Mutating a minibinder against a DUF3253 domain-containing protein

The starting design was a helical minibinder of 74 residues, set against a DUF3253 domain-containing protein. All structures and binding outcomes here were computed, and none was checked by experiment.

Target: MAPPWHPPPTTRAGSGFTTAGQDGGVTPAPRTCESCGRRIEWRKKWERSWDEVRYCSTACRKRRVGPTDRALESAILDLLRRQRSGGTVDVADAVRVVAGPDTDAGALTEPARRAARRLVASGEVEIVQRGSVVDPSTARGPIRVRRAR

Starting design: NNNELSKEQREAYIRQLKAAKDKEAMEEFMELLEERMKELEDPDEIESLQREYVELVVFLAQQEFEEKKKKAEQ

This is the structural model for those sequences.
């Protein structure tokens, strides 16, 4: 009786009654990687697990967030608190705080960038380049941060 | 003003403050640098004072980081 593979014409996609445009809930809003702070775009492989996605890659899932990563977050916030002008902080200065005066800072450069992105995701800072707030996930080159709001 | 420090004098004073770890005096000097930057128009002079300001900020943050690290080891 009912055609098993043929949908009824009254309730199917394309009926036009729903607010069905491309934004009609077909693709969930991006999530944020808990390790690197970049956004995670929905993909079909997560169709049944999207609510549980926390990391954008296997590398981020294994790395997570360690004590040095948290120290860099704290250093960024401490530098922002100490600046009376309310200006921006160069993320490289947070590396200098954590590494100390005699330590090679190069190994902390990428961890500090991840820390800045995590602070954007938590609503505590904004990343700024050339005087404008930029997208944390796509910003390239040296970054500065300022307090959110 | 007859009491205004030259660049060389400011840098020497900053070295003295760091050696003494005199946080109150560093914070007071940061206020003076900030006020002076508002008066200047030459971007190179402003940048020079800004660098001095940031060096004090970083030093103070380093001291607090080391203090917290020592407490965590106790």
């Amino acid at each position: 009786m009912a055609p098993p593979w043929h949908p009824p014409p009254t309730t199917r996609a394309g009926s036009g009654f729903t607010t069905a445009g491309q934004d009609g809930g077909v693709t969930p809003a991006p999530r944020t990687c808990e390790s690197c702070g970049r956004r995670i775009e929905w993909r079909k492989k997560w169709e049944r697990s999207w609510d549980e996605v926390r990391y954008c890659s296997t590398a981020c899932r294994k790395r997570r967030v360690g004590p040095t990563d948290r120290a860099l977050e704290s250093a960024i916030l401490d530098l922002l608190r100490r600046q009376r002008s309310g200006g921006t902080v160069d993320v490289a200065d947070a590396v200098r705080v954590v590494a100390g005066p005699d330590t090679d800072a190069g190994a902390l450069t990428e961890p500090a960038r991840r820390a800045a992105r995590r602070l954007v995701a938590s609503g505590e800072v904004e990343i700024v380049q050339r005087g404008s707030v930029v997208d944390p996930s796509t910003a390239r080159g040296p970054i500065r941060v300022r307090r959110a709001r | 003003n007859n009491n205004e420090l030259s660049k060389e004098q400011r840098e020497a004073y900053i070295r003295q403050l760091k050696a003494a770890k005199d946080k109150e005096a560093m914070e007071e000097f940061m206020e003076l640098l900030e006020e002076r930057m508002k008066e200047l128009e030459d971007p190179d002079e402003i940048e020079s004072l800004q660098r001095e300001y940031v060096e004090l900020v970083v030093f103070l943050a380093q001291q607090e980081f080391e203090e917290k690290k020592k407490k965590a080891e106790q």

The binder's third helix did most of the work. Its Val57, Ala61 and Phe65 covered a hydrophobic patch formed by target Ala71, Leu79, Val97 and Val98, while Glu55 and Glu64 made salt bridges to flanking target arginines. Binder Tyr53, along with Glu31 and Glu34 from the second helix, met the target loop running from Gln83 to Ser85. Each mutant was made from, and compared with, the best design up to then, called the working design.

1. The first mutant was p.Phe65Lys, in the third helix, where the phenylalanine lay against target Ala71, Val97 and Val98. The predicted loss was large. No reliable binding arrangement emerged, probably because a flexible, charged lysine was a poor substitute for a ring on this nonpolar patch.

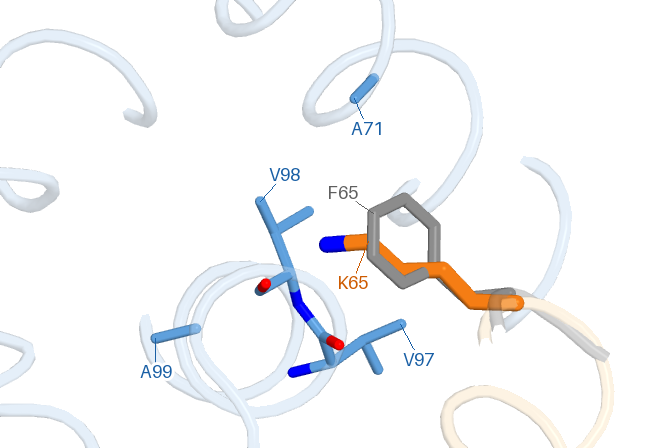
p.Phe65Lys overlaid on the earlier pose near target Ala71, Val97 and Val98, with the old side chain gray, the new one orange and target residues blue. The close-ups each come from a single predicted structure, whose polar contacts are dashed; the text counts only contacts that most of the models share.

2. Next, p.Ile46Trp was paired with p.Phe65Tyr, both in the third helix. Ile46 had no consistent target contact, and Phe65 covered the hydrophobic patch. The modelled interaction got stronger, making this the working design. Trp46 reached target Pro3, Tyr65 kept the phenylalanine's partners, and binder Gln62 settled against target Arg96. Added aromatic surface may have helped, though the pairing left the credit unassigned.

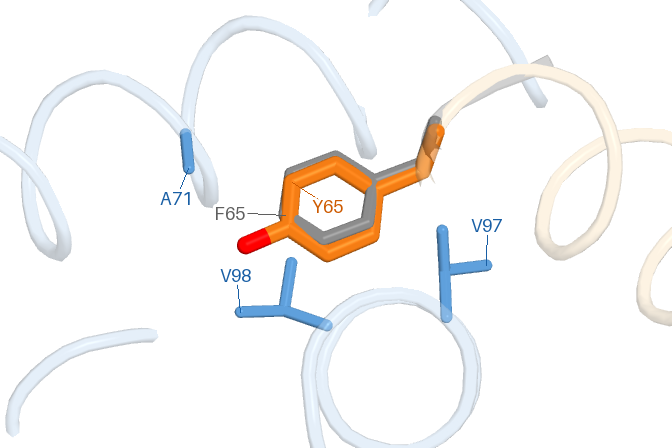
p.Phe65Tyr with target Ala71, Val97 and Val98.

3. With p.Trp46Leu, an aliphatic side chain replaced the ring resting on target Pro3. This was computed to be strongly unfavorable, and the binder could no longer be placed with confidence. The result suggested that position 46 needed tryptophan's broad, flat surface more than hydrophobicity alone.

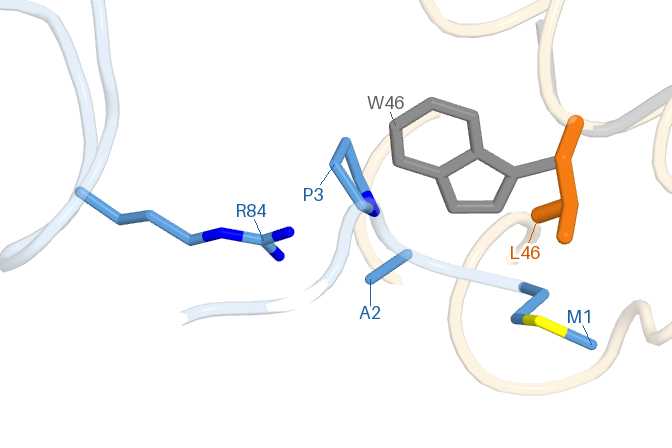
p.Trp46Leu overlaid on the earlier pose near target Pro3 and Arg84.

4. Binder Glu55 formed a salt bridge with target Arg96, and p.Glu55Gln removed its charge while roughly keeping its shape. The mutant was expected to be a much weaker binder. It had no dependable docked position, which pointed to the charge itself as important.

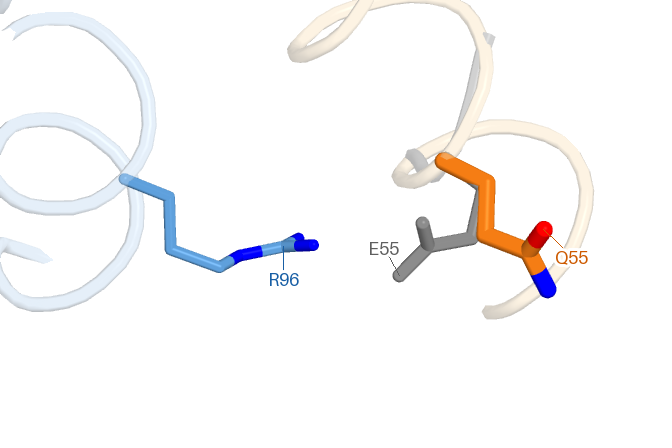
p.Glu55Gln overlaid on the earlier pose beside target Arg96.

5. This mutant combined p.Glu41Asp, in a loop that grazed target Met1, with p.Leu60Tyr, at a third-helix position that brushed target Arg82. The pair was predicted to be highly deleterious. No convincing complex formed, and such faint original contacts did not reveal which mutation was responsible.

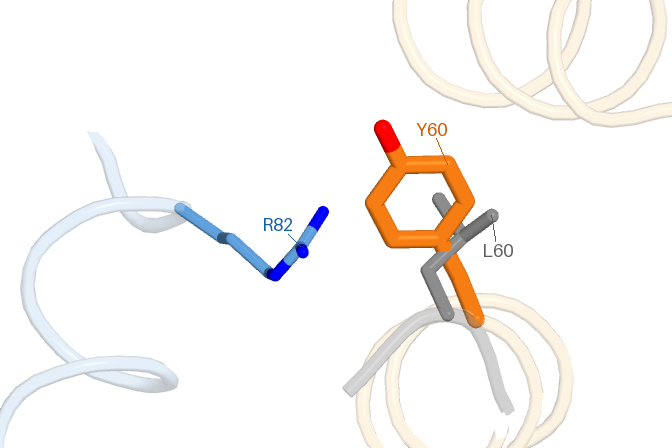
p.Leu60Tyr overlaid on the earlier pose beside target Arg82.

6. Two lysines came in through p.Glu34Lys and p.Leu60Lys, replacing residues in light contact with target Arg84 and Arg82, respectively. The modelled interaction got far weaker. The binder's placement became uncertain, plausibly because both new positive charges faced arginines.

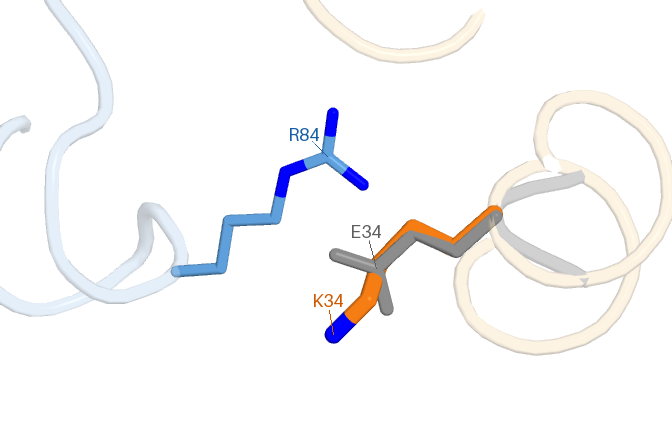
p.Glu34Lys overlaid on the earlier pose beside target Arg84.

7. Binder Gln62 hydrogen-bonded to the backbone of target Arg96 and leaned on Arg96 and Val97. Changing it by p.Gln62Arg was predicted to be neutral, and the working design kept glutamine. The arginine held on to Val97 and bonded to the backbone of target Ala99 instead, apparently an even trade.

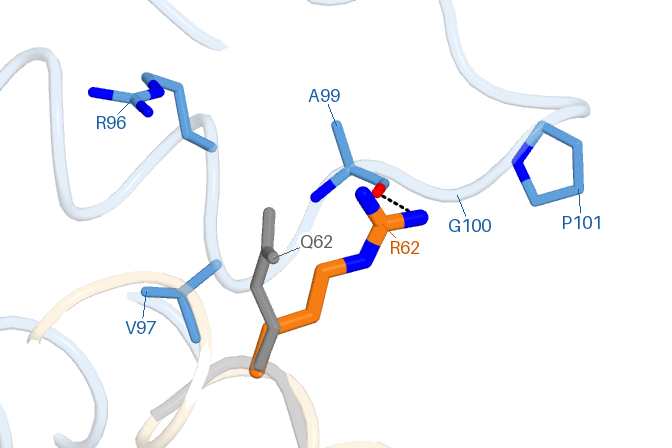
p.Gln62Arg with target Arg96, Val97 and Ala99.

8. In the second helix, p.Glu27Arg and p.Glu34Ala replaced glutamates that only skimmed target Arg82 and Arg84, respectively. A large predicted loss followed, with no trustworthy placement. Removing two acids and adding a base probably spoiled the charge match with this arginine-rich face.

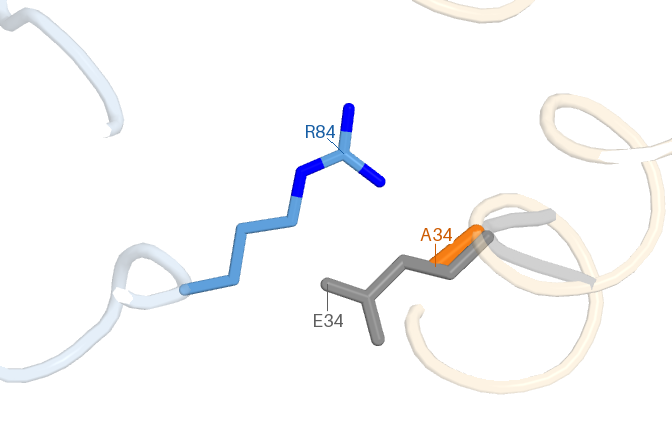
p.Glu34Ala overlaid on the earlier pose beside target Arg84.

9. Here p.Glu41Asp, at the loop position grazing target Met1, accompanied p.Glu64Asn. Binder Glu64 had a salt bridge with target Arg82 but also sat near the like-charged Asp78. The combination was computed to be very unfavorable, and its binding mode was unresolved. Losing the bridge may have outweighed any relief from repulsion, although Asp41 could also have contributed.

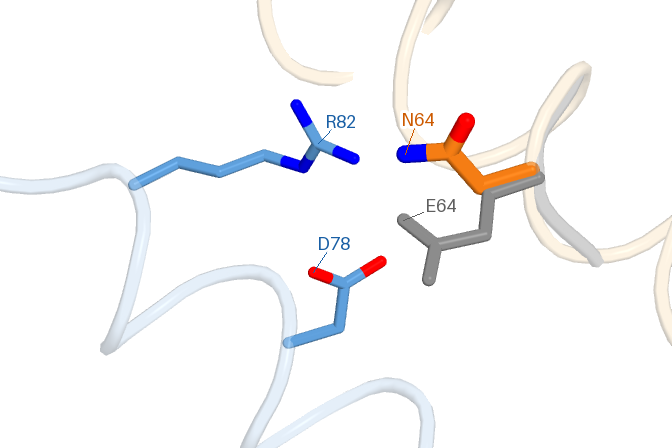
p.Glu64Asn overlaid on the earlier pose near target Asp78 and Arg82.

10. The glutamate bridging to target Arg96 was changed again, by p.Glu55Pro. This was predicted to be severely deleterious, leaving no credible docking. Like glutamine, proline lacked the negative charge, and it may also have distorted the third helix.

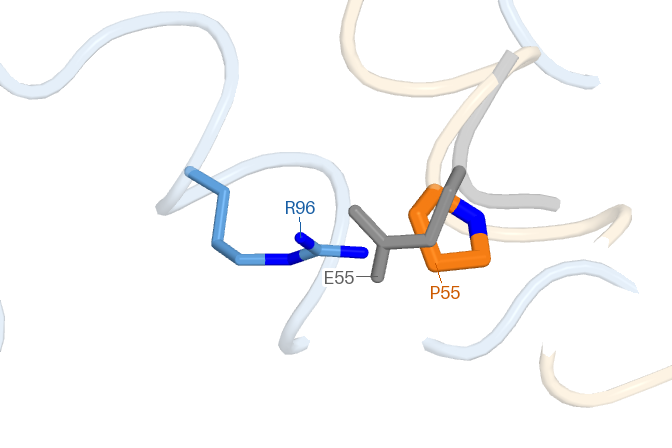
p.Glu55Pro overlaid on the earlier pose beside target Arg96.

11. One position earlier, p.Val54Asp replaced a valine in marginal contact with target Asp93 and Arg96. The mutant was expected to be a stronger binder and became the working design. Asp54 hydrogen-bonded to target Gln83, and binder Glu34, Met37 and Tyr53 closed around target Arg84, although Tyr65 left target Ala71. A polar anchor seemed to seat the binder better on the loop, where Trp46 and Gln50 also met Arg84.

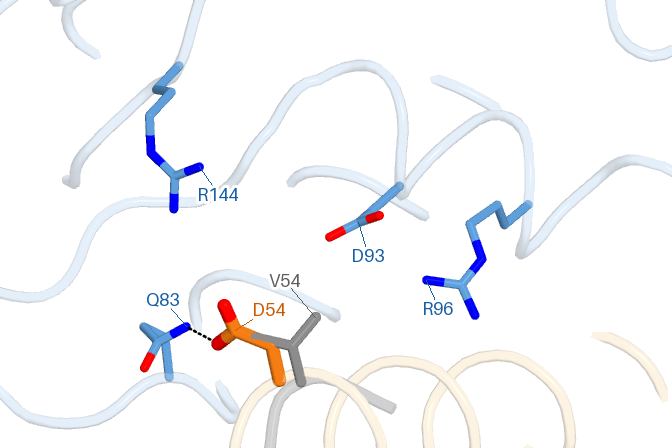
p.Val54Asp with target Gln83, Asp93, Arg96 and Arg144.

12. Binder Leu60 now rested against target Arg82, and p.Leu60Ile swapped it for its isomer. The modelled interaction got much weaker. Ile60 still touched Arg82, but binder Met37 lost target Arg84, Ala61 lost target Leu79, and Glu64 lost its bridge to target Arg81. Branching closer to the backbone may have shifted how the helix sat.

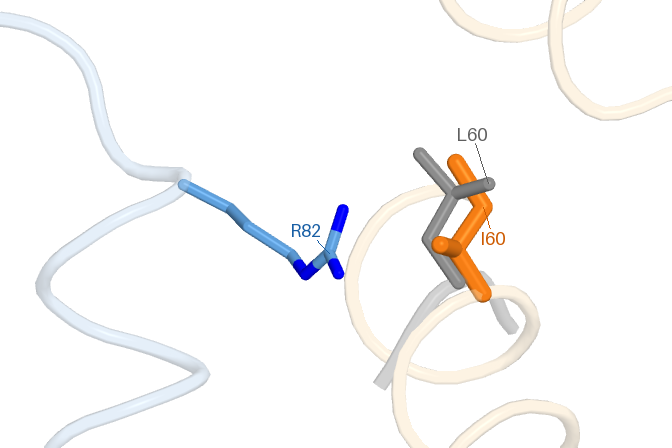
p.Leu60Ile with target Arg82.

13. The mutations p.Asn3Lys and p.Asp22Thr changed loop residues with no lasting target contact. Together they were computed to be strongly unfavorable. Neither new residue engaged the target, yet binder Met37 and Trp46 left target Arg84, and Tyr53 lost its bond to the target's Arg82 backbone. Local contacts did not explain this, though the binder's net charge had become less negative.

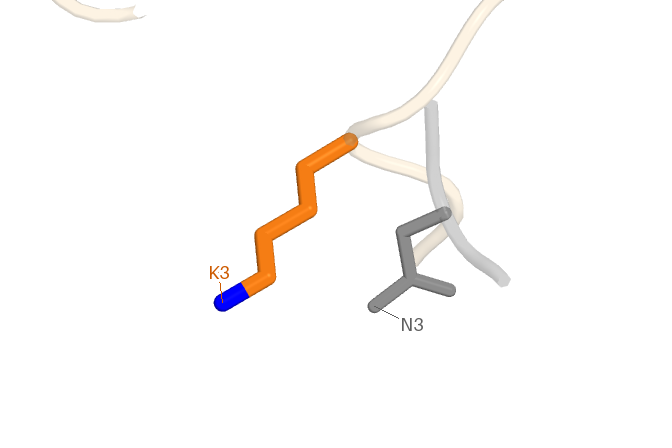
p.Asn3Lys with the old binder overlaid on the new pose and no target residue near enough to draw.

14. Binder Gln50, in the third helix, hydrogen-bonded to target Arg84 before p.Gln50Met. The result was a large predicted loss. Methionine only brushed Arg84, binder Met37 and Trp46 lost that arginine, and Tyr53 slipped off target Gln83. The amide had probably held Arg84 in place for its neighbors.

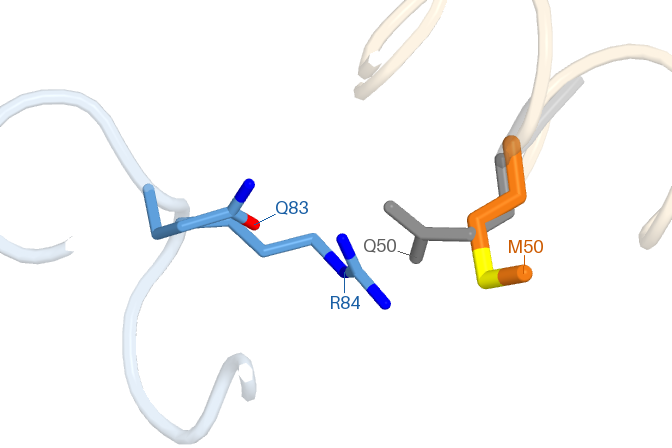
p.Gln50Met with target Gln83 and Arg84.

15. This mutant joined p.Asp54Arg, at the residue bonded to target Gln83, with p.Leu60Phe, at the one against target Arg82. It was expected to be a weaker binder. Arg54 bridged to target Asp90 and Asp93 but approached the like-charged Arg96, while Phe60 stayed on Arg82. Binder Lys68 gained a bridge to target Asp78 and Tyr65 regained target Ala71, but Glu34, Met37 and Trp46 all left target Arg84. The new contacts apparently could not repay the loosened hold on the loop.

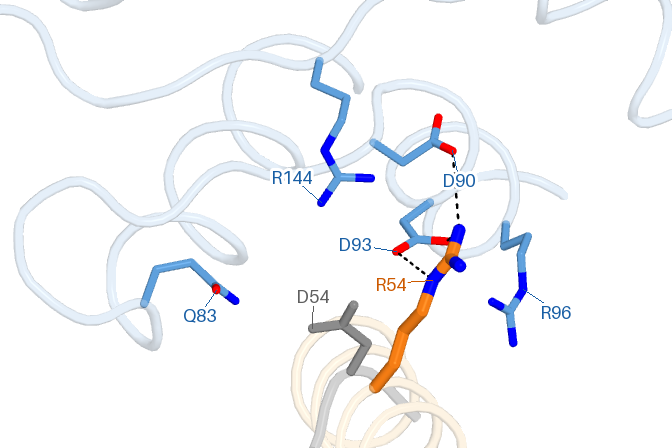
p.Asp54Arg with target Gln83, Asp90, Asp93 and Arg96.

16. On its own, p.Leu60Tyr replaced the leucine lying against target Arg82. It was predicted to be highly deleterious. Tyrosine kept that contact, but binder Met37 lost target Arg84, and Tyr53 lost both target Gln83 and its bond to the Arg84 backbone. As with isoleucine, a different shape here seemed to unsettle contacts elsewhere.

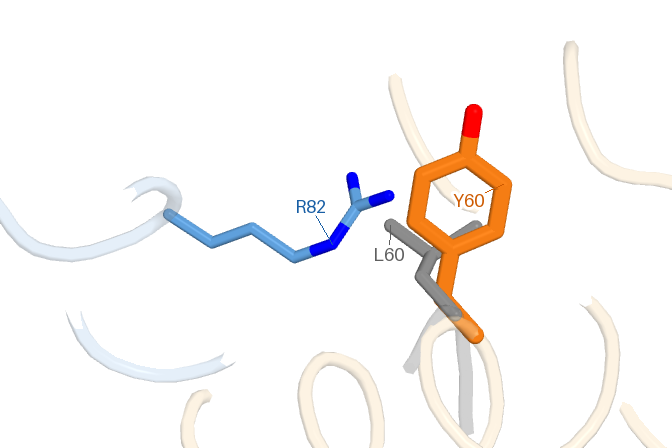
p.Leu60Tyr with target Arg82.

17. Binder Glu34, lying against target Arg84, had its charge reversed by p.Glu34Lys alone. The modelled interaction got far weaker. Lysine still touched Arg84 and other contacts held, so repulsion replacing attraction was the likely cause.

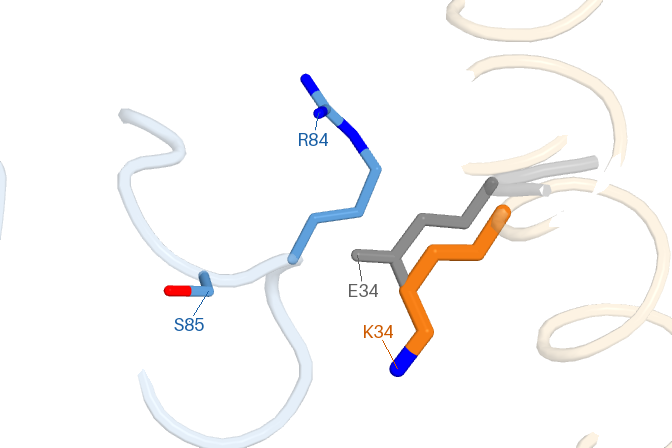
p.Glu34Lys with target Arg84 and Ser85.

18. The same glutamate beside target Arg84 became nonpolar in p.Glu34Leu. This was computed to be very unfavorable. Leucine scarcely reached Arg84, binder Met37 lost it, and Tyr53 lost target Gln83 and the Arg84 backbone bond, though Tyr65 regained target Ala71. Leucine, lysine and alanine all lacked the negative charge that this position appeared to need.

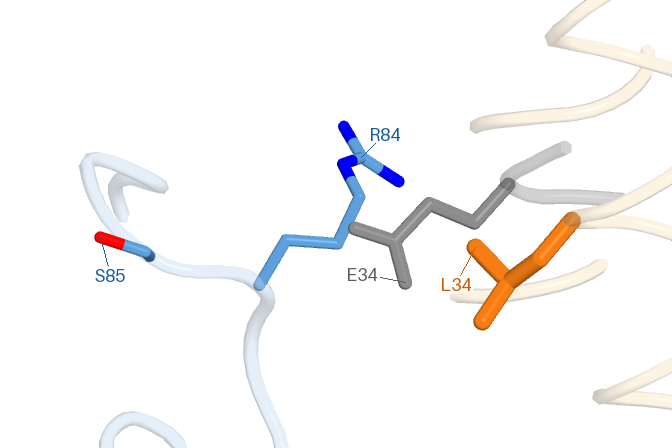
p.Glu34Leu with target Arg84 and Ser85.

The best design overall was mutant 11, carrying p.Ile46Trp, p.Val54Asp and p.Phe65Tyr. Its interface was modelled with confidence, and it was expected to be a far stronger binder than the starting design.

Final design: NNNELSKEQREAYIRQLKAAKDKEAMEEFMELLEERMKELEDPDEWESLQREYDELVVFLAQQEYEEKKKKAEQ

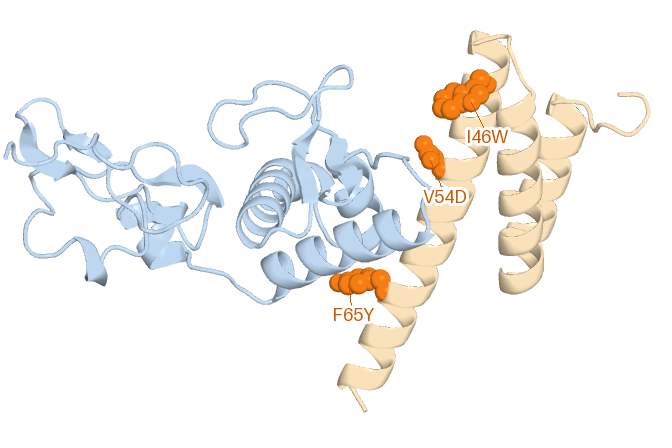
The final complex, with the target pale blue, the binder pale orange and the side chains changed from the start as orange spheres.

The predictions favored a binder that enclosed the target's Gln83 and Arg84. That meant an acid at binder position 34, tryptophan at 46, and hydrogen-bonding Gln50 and Asp54, supported by Met37 and Tyr53, which were never varied. Along the third helix, they favored an aromatic ring at 65 over target Val97 and Val98, and leucine specifically at 60 against target Arg82. Nonpolar Val57, Val58 and Ala61, also unvaried, completed that face.

The flanking target arginines called for acids: Glu55 for Arg96 and, less certainly, Glu64 for Arg81 and Arg82. Position 62 accepted either glutamine or arginine. The changes to avoid, by these predictions, were removing those acids, putting lysine against the arginines or the hydrophobic patch, reshaping Leu60, and gaining contacts elsewhere at the expense of target Arg84.